The target is the flagellar assembly factor FliW from Verrucomicrobiota.

Target sequence: MKTAELNELTPLTIKTENVIHLPGGLLGFERIKKYILLSTPEEAPFLWLQMLDDPNLAFLVVSPCAVAADYQPEISDEDTDYLGLQSPKDALVFNIVTLHPDGHATVNLKGPIVLNRFTLIGKQLVPKNVADYSLSYPLPAAN

Starting minibinder sequence: SPKSYEIALALVMVRQSKRGGMSREELIKILKSFSEEALEYLREQLKDSDPELVEIVEYVMSQ

Folding the sequences together gives this model.
Amino acid sequence: MKTAELNELTPLTIKTENVIHLPGGLLGFERIKKYILLSTPEEAPFLWLQMLDDPNLAFLVVSPCAVAADYQPEISDEDTDYLGLQSPKDALVFNIVTLHPDGHATVNLKGPIVLNRFTLIGKQLVPKNVADYSLSYPLPAAN
Amino acid sequence: SPKSYEIALALVMVRQSKRGGMSREELIKILKSFSEEALEYLREQLKDSDPELVEIVEYVMSQ
């Protein structure tokens, strides 16, 4: 199975030596622990979180600051300790995007993926203030 | 910018459709939701790499 299927439109390389480790996996895909993050300038603010060993499994993700400026997930002390976060600047936050067949997109603000930017160990977690956020927050539609 | 975002959304939807094996009719429906500017960008971006998809983009632009 070729990793090239994501590359057929405009193959672009991010630093592939930076493997992201999700020891708990993602909801519904808990057995898959190793990912790479792929981006192109033309697809900003979107990124692909692709399974390291199988390019056919990829989740579309977005940095929430680009799409939900007021999003401030409160990370529990347990999750902070697990991830080794010493300050908010140590964390990268990504949210999974769902593309719907009618051309609209939503983002899961209840289950952010939080990554320690130095260790590249991350977790899909439930923030303490999860009640404030939507599982299906709408992104702007294409016209 | 809003146009930059629309173009990015169009590109990721196209990439997702190739992965999922979307029908011509489904792809036409999605492409009709985009502005002429976004469709022109797709056509230029894809013209050497995916001529079959460019044909579909051009069909939508002609409607």

All structures and outcomes here are computed predictions, and none has been confirmed by experiment.

## Trial 1: positions 16 and 41

The binder receives glutamate in place of Gln16, in helix 1, and arginine in place of Tyr41, in helix 3. Predicted binding is stronger, and this variant becomes the current lead. Glu16 lies against the target's Trp48 and Leu99, as the glutamine did, while Arg41 has no lasting contact. The binder shifts: its Tyr5 gains target Val67, Leu139 and a hydrogen bond to the Ala141 backbone, while its Val12 and Arg15 lose packing on target aromatic rings. Neither substitution can be credited alone.

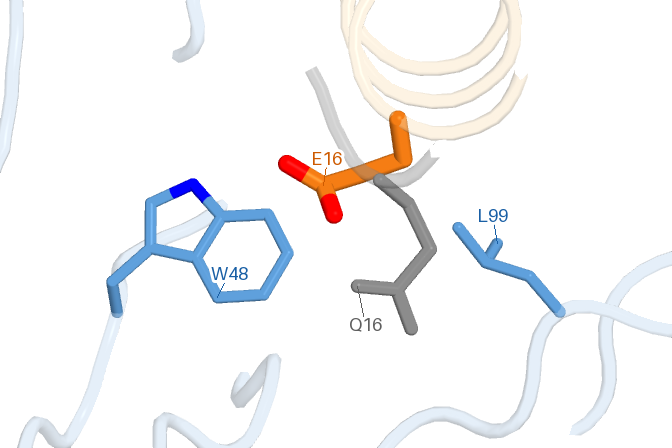
Glutamate in place of Gln16 beside target Trp48 and Leu99, with the old side chain gray, the new one orange and target residues blue. Dashes in these pictures mark polar contacts in a single prediction; the text follows the consensus of the predictions, so the two can differ.

## Trial 2: position 6

With glutamine in place of Glu6, in helix 1, predicted affinity increases greatly. The glutamate had no stable partner in the current lead, whereas Gln6 hydrogen-bonds to the backbone of target Pro140 and Ala141 and rests against Ala142. An amide can donate hydrogen bonds to backbone carbonyls and a carboxylate cannot, which probably explains the gain. Binder Pro2 and Ser35 also engage this C-terminal tail of the target, although Tyr5 lets go of it. Gln6 is carried forward.

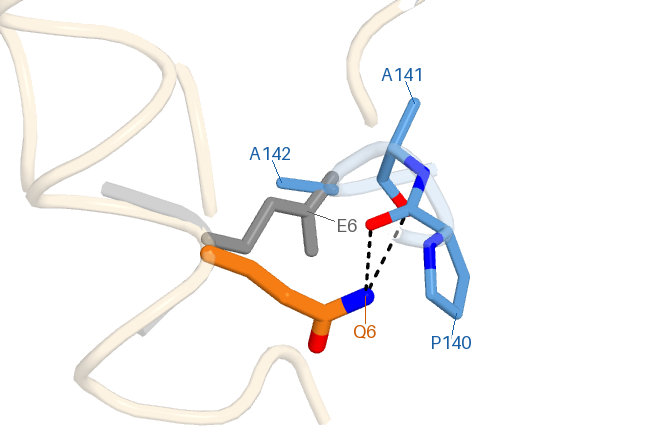
Glutamine in place of Glu6, with target Pro140, Ala141 and Ala142.

## Trial 3: positions 11 and 16

Helix 1 takes arginine in place of Leu11 and tyrosine in place of Glu16. The pair is strongly disfavored by the calculation and is dropped. In the current lead, Leu11 lies against target Glu42 and Glu43, and Glu16 against target Trp48 and Leu99. Arginine near acids and a ring near tryptophan look reasonable, but the variant cannot be placed reliably on the target, so the cause stays unknown.

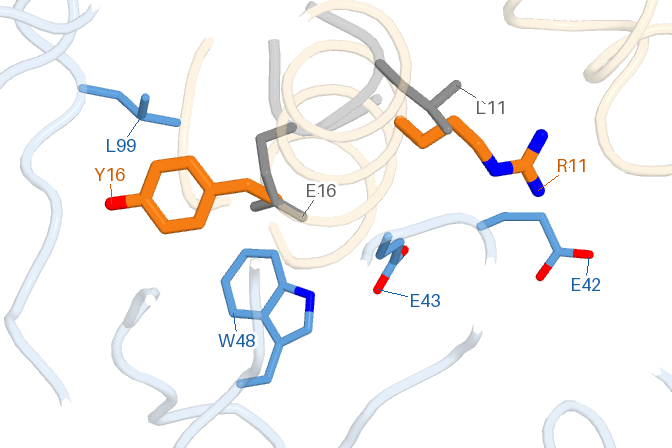
Arginine in place of Leu11 and tyrosine in place of Glu16, with target Glu42, Glu43, Trp48 and Leu99.

## Trial 4: positions 15 and 35

This trial puts histidine in place of Arg15, in helix 1, and phenylalanine in place of Ser35, in the loop after helix 2. Predicted binding is much weaker, and neither is kept. No trustworthy pose emerges. Arg15 forms salt bridges with target Glu42 and Glu43, which a shorter, mostly neutral histidine is unlikely to maintain. Phenylalanine might also disturb the backbone hydrogen bond from position 35 to target Ala142.

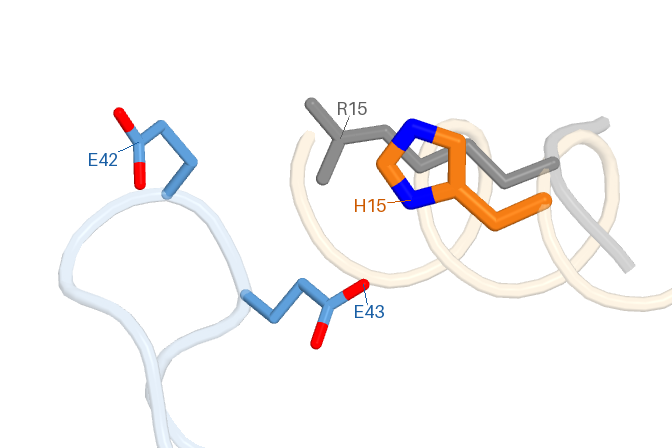
Histidine in place of Arg15, with target Glu42 and Glu43.

## Trial 5: position 8

Tyrosine in place of Ala8, in helix 1, is predicted to impair binding severely, so alanine stays. Its methyl group sits against target Glu43 and Phe46. The variant has no dependable pose to inspect, but a large ring probably does not fit where the helix approaches the target so closely.

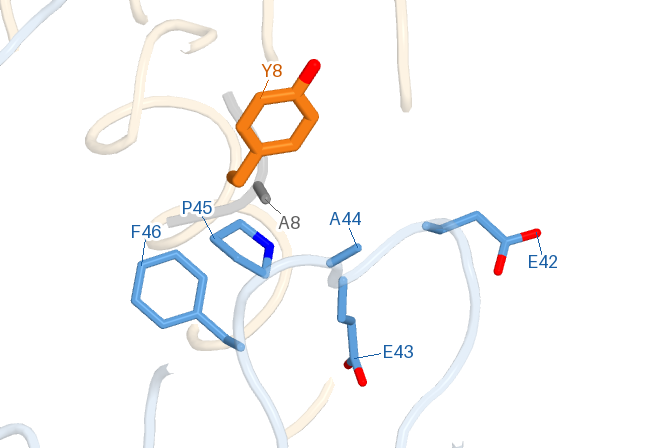
Tyrosine in place of Ala8, with target residues Glu42 through Phe46.

## Trial 6: positions 5 and 35

The substitutions are tryptophan in place of Tyr5, in helix 1, and alanine in place of Ser35. The calculation favors them, and both enter the current lead. Trp5 keeps the tyrosine's contacts with target Pro45, Phe46 and Val67 and also reaches Leu139. Ala35 preserves the backbone hydrogen bond with target Ala142 and the contact with Asn143, so neither needs the serine hydroxyl. Binder Ala38 loses touch with target Ala142. Fuller coverage of the hydrophobic patch by the larger ring is a plausible cause, though it is not tested separately.

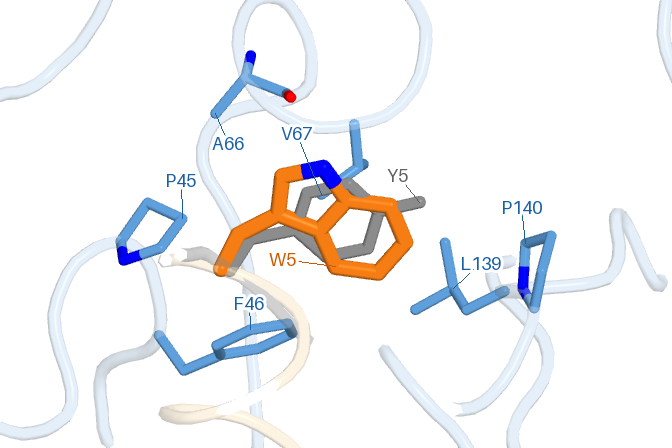
Tryptophan in place of Tyr5, with target residues including Pro45, Phe46, Val67 and Leu139.

## Trial 7: positions 15 and 35

With tyrosine in place of Arg15 and glutamine in place of Ala35, predicted affinity decreases sharply. The binder moves, and neither new residue holds a consistent contact. Gone are the salt bridges to target Glu42 and Glu43, the loop's hold on target Ala142 and Asn143, and the packing of binder Gln6 against that alanine. Losing the positive charge may be the trigger, but the glutamine could contribute. The current lead stands.

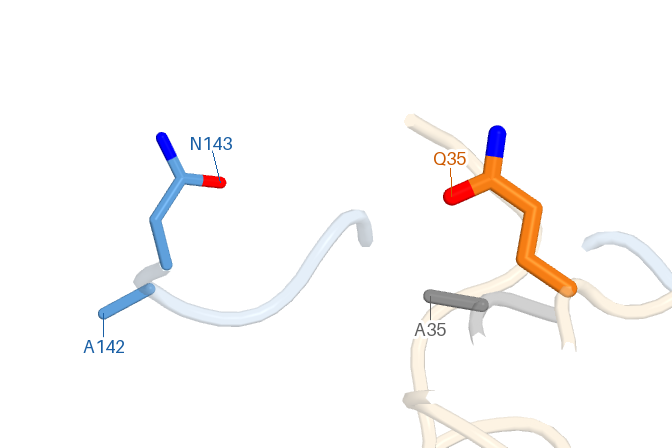
Glutamine in place of Ala35, with target Ala142 and Asn143.

## Trial 8: position 34

Aspartate in place of Phe34, in the binder's loop, makes predicted binding much weaker and is discarded. The phenylalanine only grazes target Ala141, Ala142 and Asn143, and aspartate still grazes the alanines, so the contacts do not explain so large an effect. The ring may help support the loop.

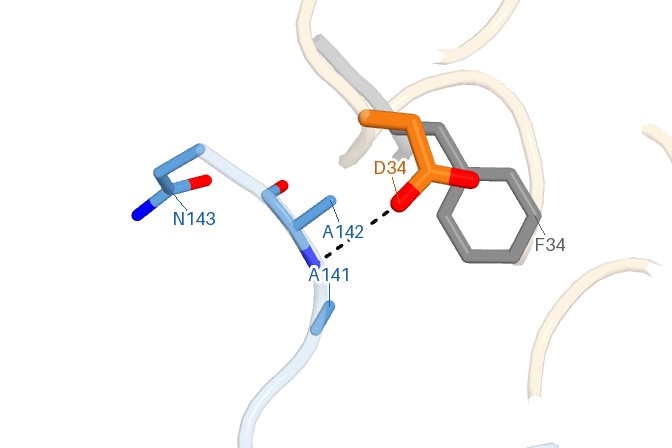
Aspartate in place of Phe34, with target Ala141, Ala142 and Asn143.

## Trial 9: position 34

Lysine in place of Phe34 is predicted to impair binding, though less than aspartate, and is not retained. Lysine brushes the same tail residues as phenylalanine, and binder Trp5 even gains target Pro140. Since either charge loses ground, the position may prefer an uncharged or aromatic side chain.

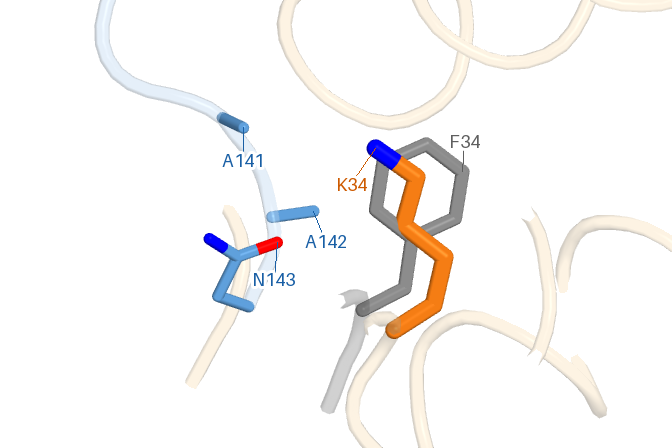
Lysine in place of Phe34, with target Ala141, Ala142 and Asn143.

## Trial 10: positions 5 and 8

The binder takes tyrosine in place of Trp5 and histidine in place of Ala8. Predicted affinity decreases greatly, leaving the current lead unchanged. Tyr5 gives up target Leu139. His8 hydrogen-bonds to the backbone of target Glu42 and Ala44 but lacks alanine's contact with Phe46. The new polar bonds apparently fail to make up for lost hydrophobic packing, although each substitution's share is uncertain.

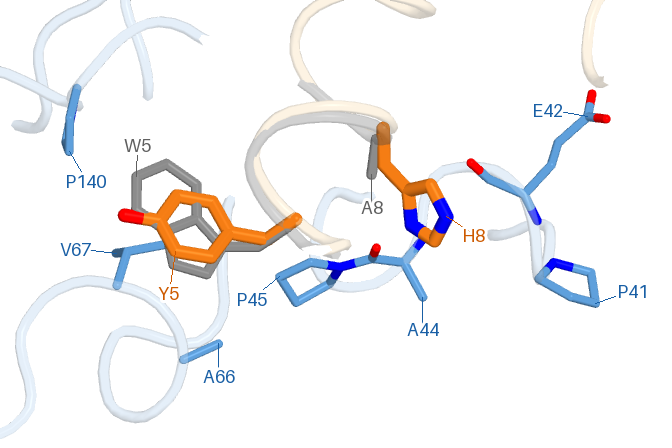
Tyrosine in place of Trp5 and histidine in place of Ala8, with target residues including Glu42, Ala44, Pro45 and Val67.

## Trial 11: positions 5 and 16

Asparagine in place of Trp5 comes with phenylalanine in place of Glu16. The calculation heavily disfavors the pair, which is set aside. Asn5 keeps target Pro45 and hydrogen-bonds to the Ala66 backbone, but loses Phe46, Val67 and Leu139. Binder Gln6 also loses its bond to target Pro140. Phe16 meets the same target residues as the glutamate, Trp48 and Leu99, so the uncovered patch at position 5 seems the likelier cause.

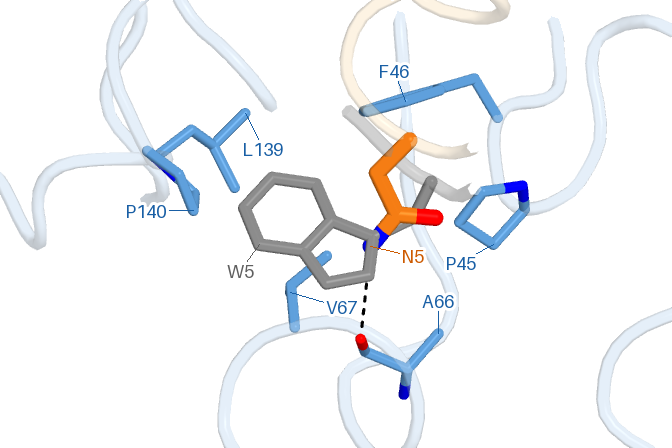
Asparagine in place of Trp5, with target residues including Pro45, Phe46, Ala66, Val67 and Leu139.

## Trial 12: positions 11 and 33

This trial combines lysine in place of Leu11 with tyrosine in place of Ser33, in helix 2. Predicted binding is far weaker, and neither is adopted. Leu11 rests on target Glu42 and Glu43, while Ser33 just skims target Ala142 and Asn143. Lost leucine packing or crowding near the tail could be responsible, but the variant's placement is too uncertain to tell.

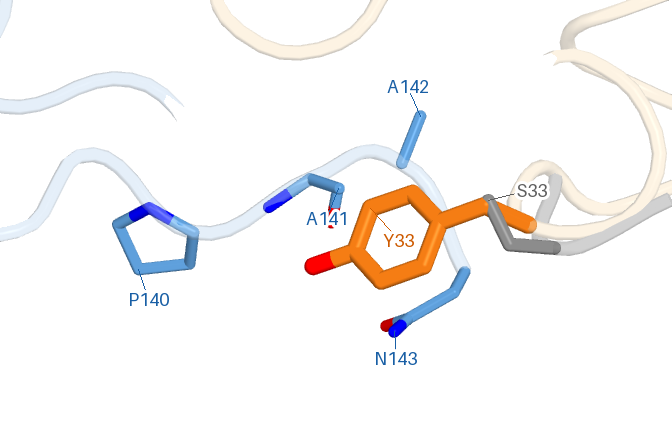
Tyrosine in place of Ser33, with the variant laid onto the earlier design's pose beside target Pro140 through Asn143.

## Trial 13: position 4

Arginine in place of Ser4, in helix 1, leaves predicted binding about the same. Neither side chain makes persistent contact with the target, which probably explains the tolerance. The current lead keeps serine.

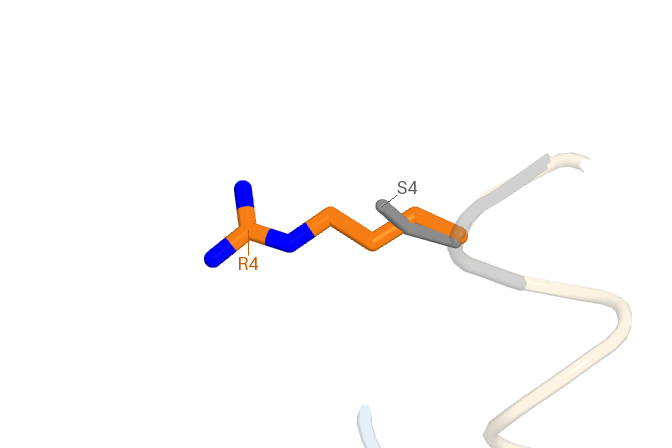
Arginine in place of Ser4, with no target residue near enough to draw.

## Trial 14: positions 13 and 33

With isoleucine in place of Met13, in helix 1, and threonine in place of Ser33, predicted affinity is essentially unchanged. Ile13 meets target Gly103 as methionine does, and Thr33 stays at the fringe of target Ala142 and Asn143. These conservative substitutions seem to preserve the local chemistry, and neither is carried forward.

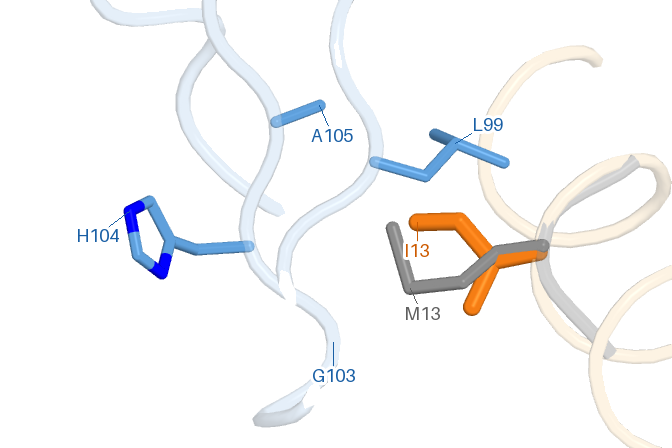
Isoleucine in place of Met13, with target Leu99, Gly103, His104 and Ala105.

## Trial 15: positions 34 and 35

The loop receives tyrosine in place of Phe34 and methionine in place of Ala35. Together they are predicted to improve binding, and both join the current lead. Tyr34 retains an aromatic ring and light contact with the tail. Met35 keeps the backbone hydrogen bond with target Ala142 and the packing against Asn143. These unchanged contacts neither explain the gain nor assign it to one substitution.

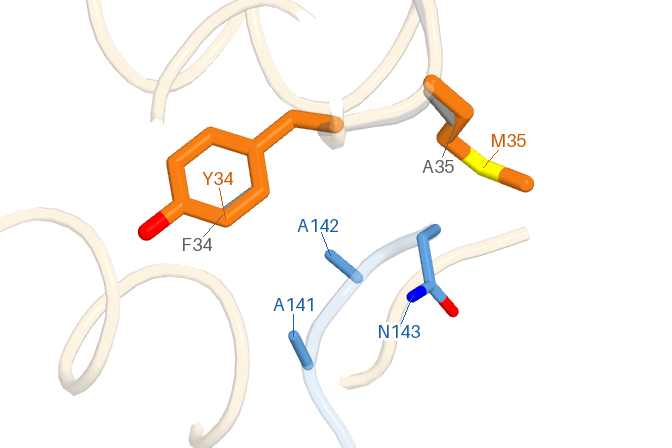
Tyrosine in place of Phe34 and methionine in place of Ala35, with target Ala141, Ala142 and Asn143.

## Trial 16: positions 11 and 33

Asparagine in place of Leu11 is paired with tyrosine in place of Ser33. Predicted affinity decreases steeply, and the current lead is retained. No reliable pose shows what becomes of leucine's contact with target Glu42 or serine's light touch on the tail. Because Tyr33 also appears in trial 12, either it or the loss of leucine could account for both results.

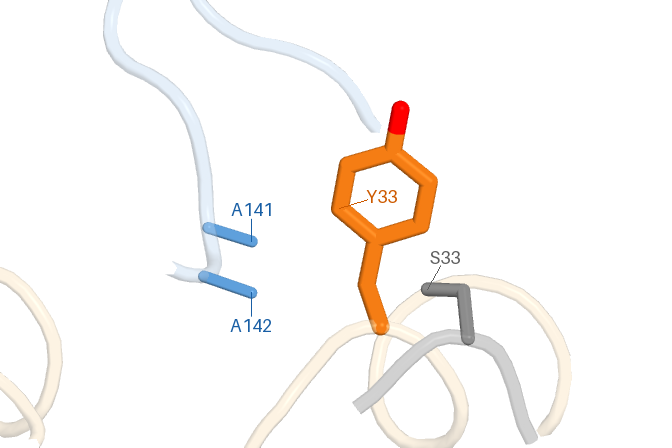
Tyrosine in place of Ser33, with target Ala141 and Ala142.

## The resulting design

The best design comes from trial 15, with predicted binding far stronger than at the start and a confidently modelled interface. It carries Trp5, Gln6, Glu16, Tyr34, Met35 and Arg41.

Final sequence: SPKSWQIALALVMVRESKRGGMSREELIKILKSYMEEALERLREQLKDSDPELVEIVEYVMSQ

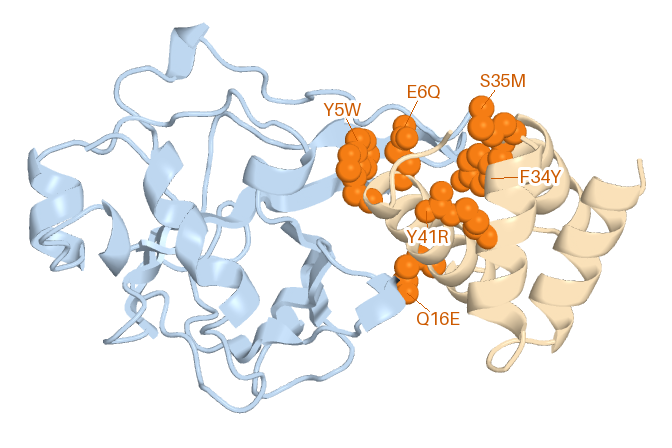
The whole final complex, with the target pale blue, the binder pale orange and side chains that differ from the start as orange spheres.

## What the predictions favor against FliW

Binder helix 1 carries most of the interface. The predictions favor a large aromatic residue at position 5, covering target Pro45, Phe46, Val67 and Leu139, and glutamine at 6, bonding to the backbone of the target's tail. They favor a small residue at 8, against target Phe46. Leucine at 11 and arginine at 15 appear to suit the target's Glu42 and Glu43 region, though neither is ever replaced alone. Binder Leu9, Val12 and Met13 add nonpolar packing, and Glu16 lies against target Trp48 and Leu99.

In the binder's loop, the predictions favor an aromatic residue at 34 and, at 35, one that preserves the backbone hydrogen bond to target Ala142, as serine, alanine and methionine do.

The clearest things to avoid are bulk at 8, charge at 34 and glutamate at 6. Paired substitutions also argue, less directly, against a small polar residue at 5, tyrosine at 33, and giving up Leu11 or Arg15.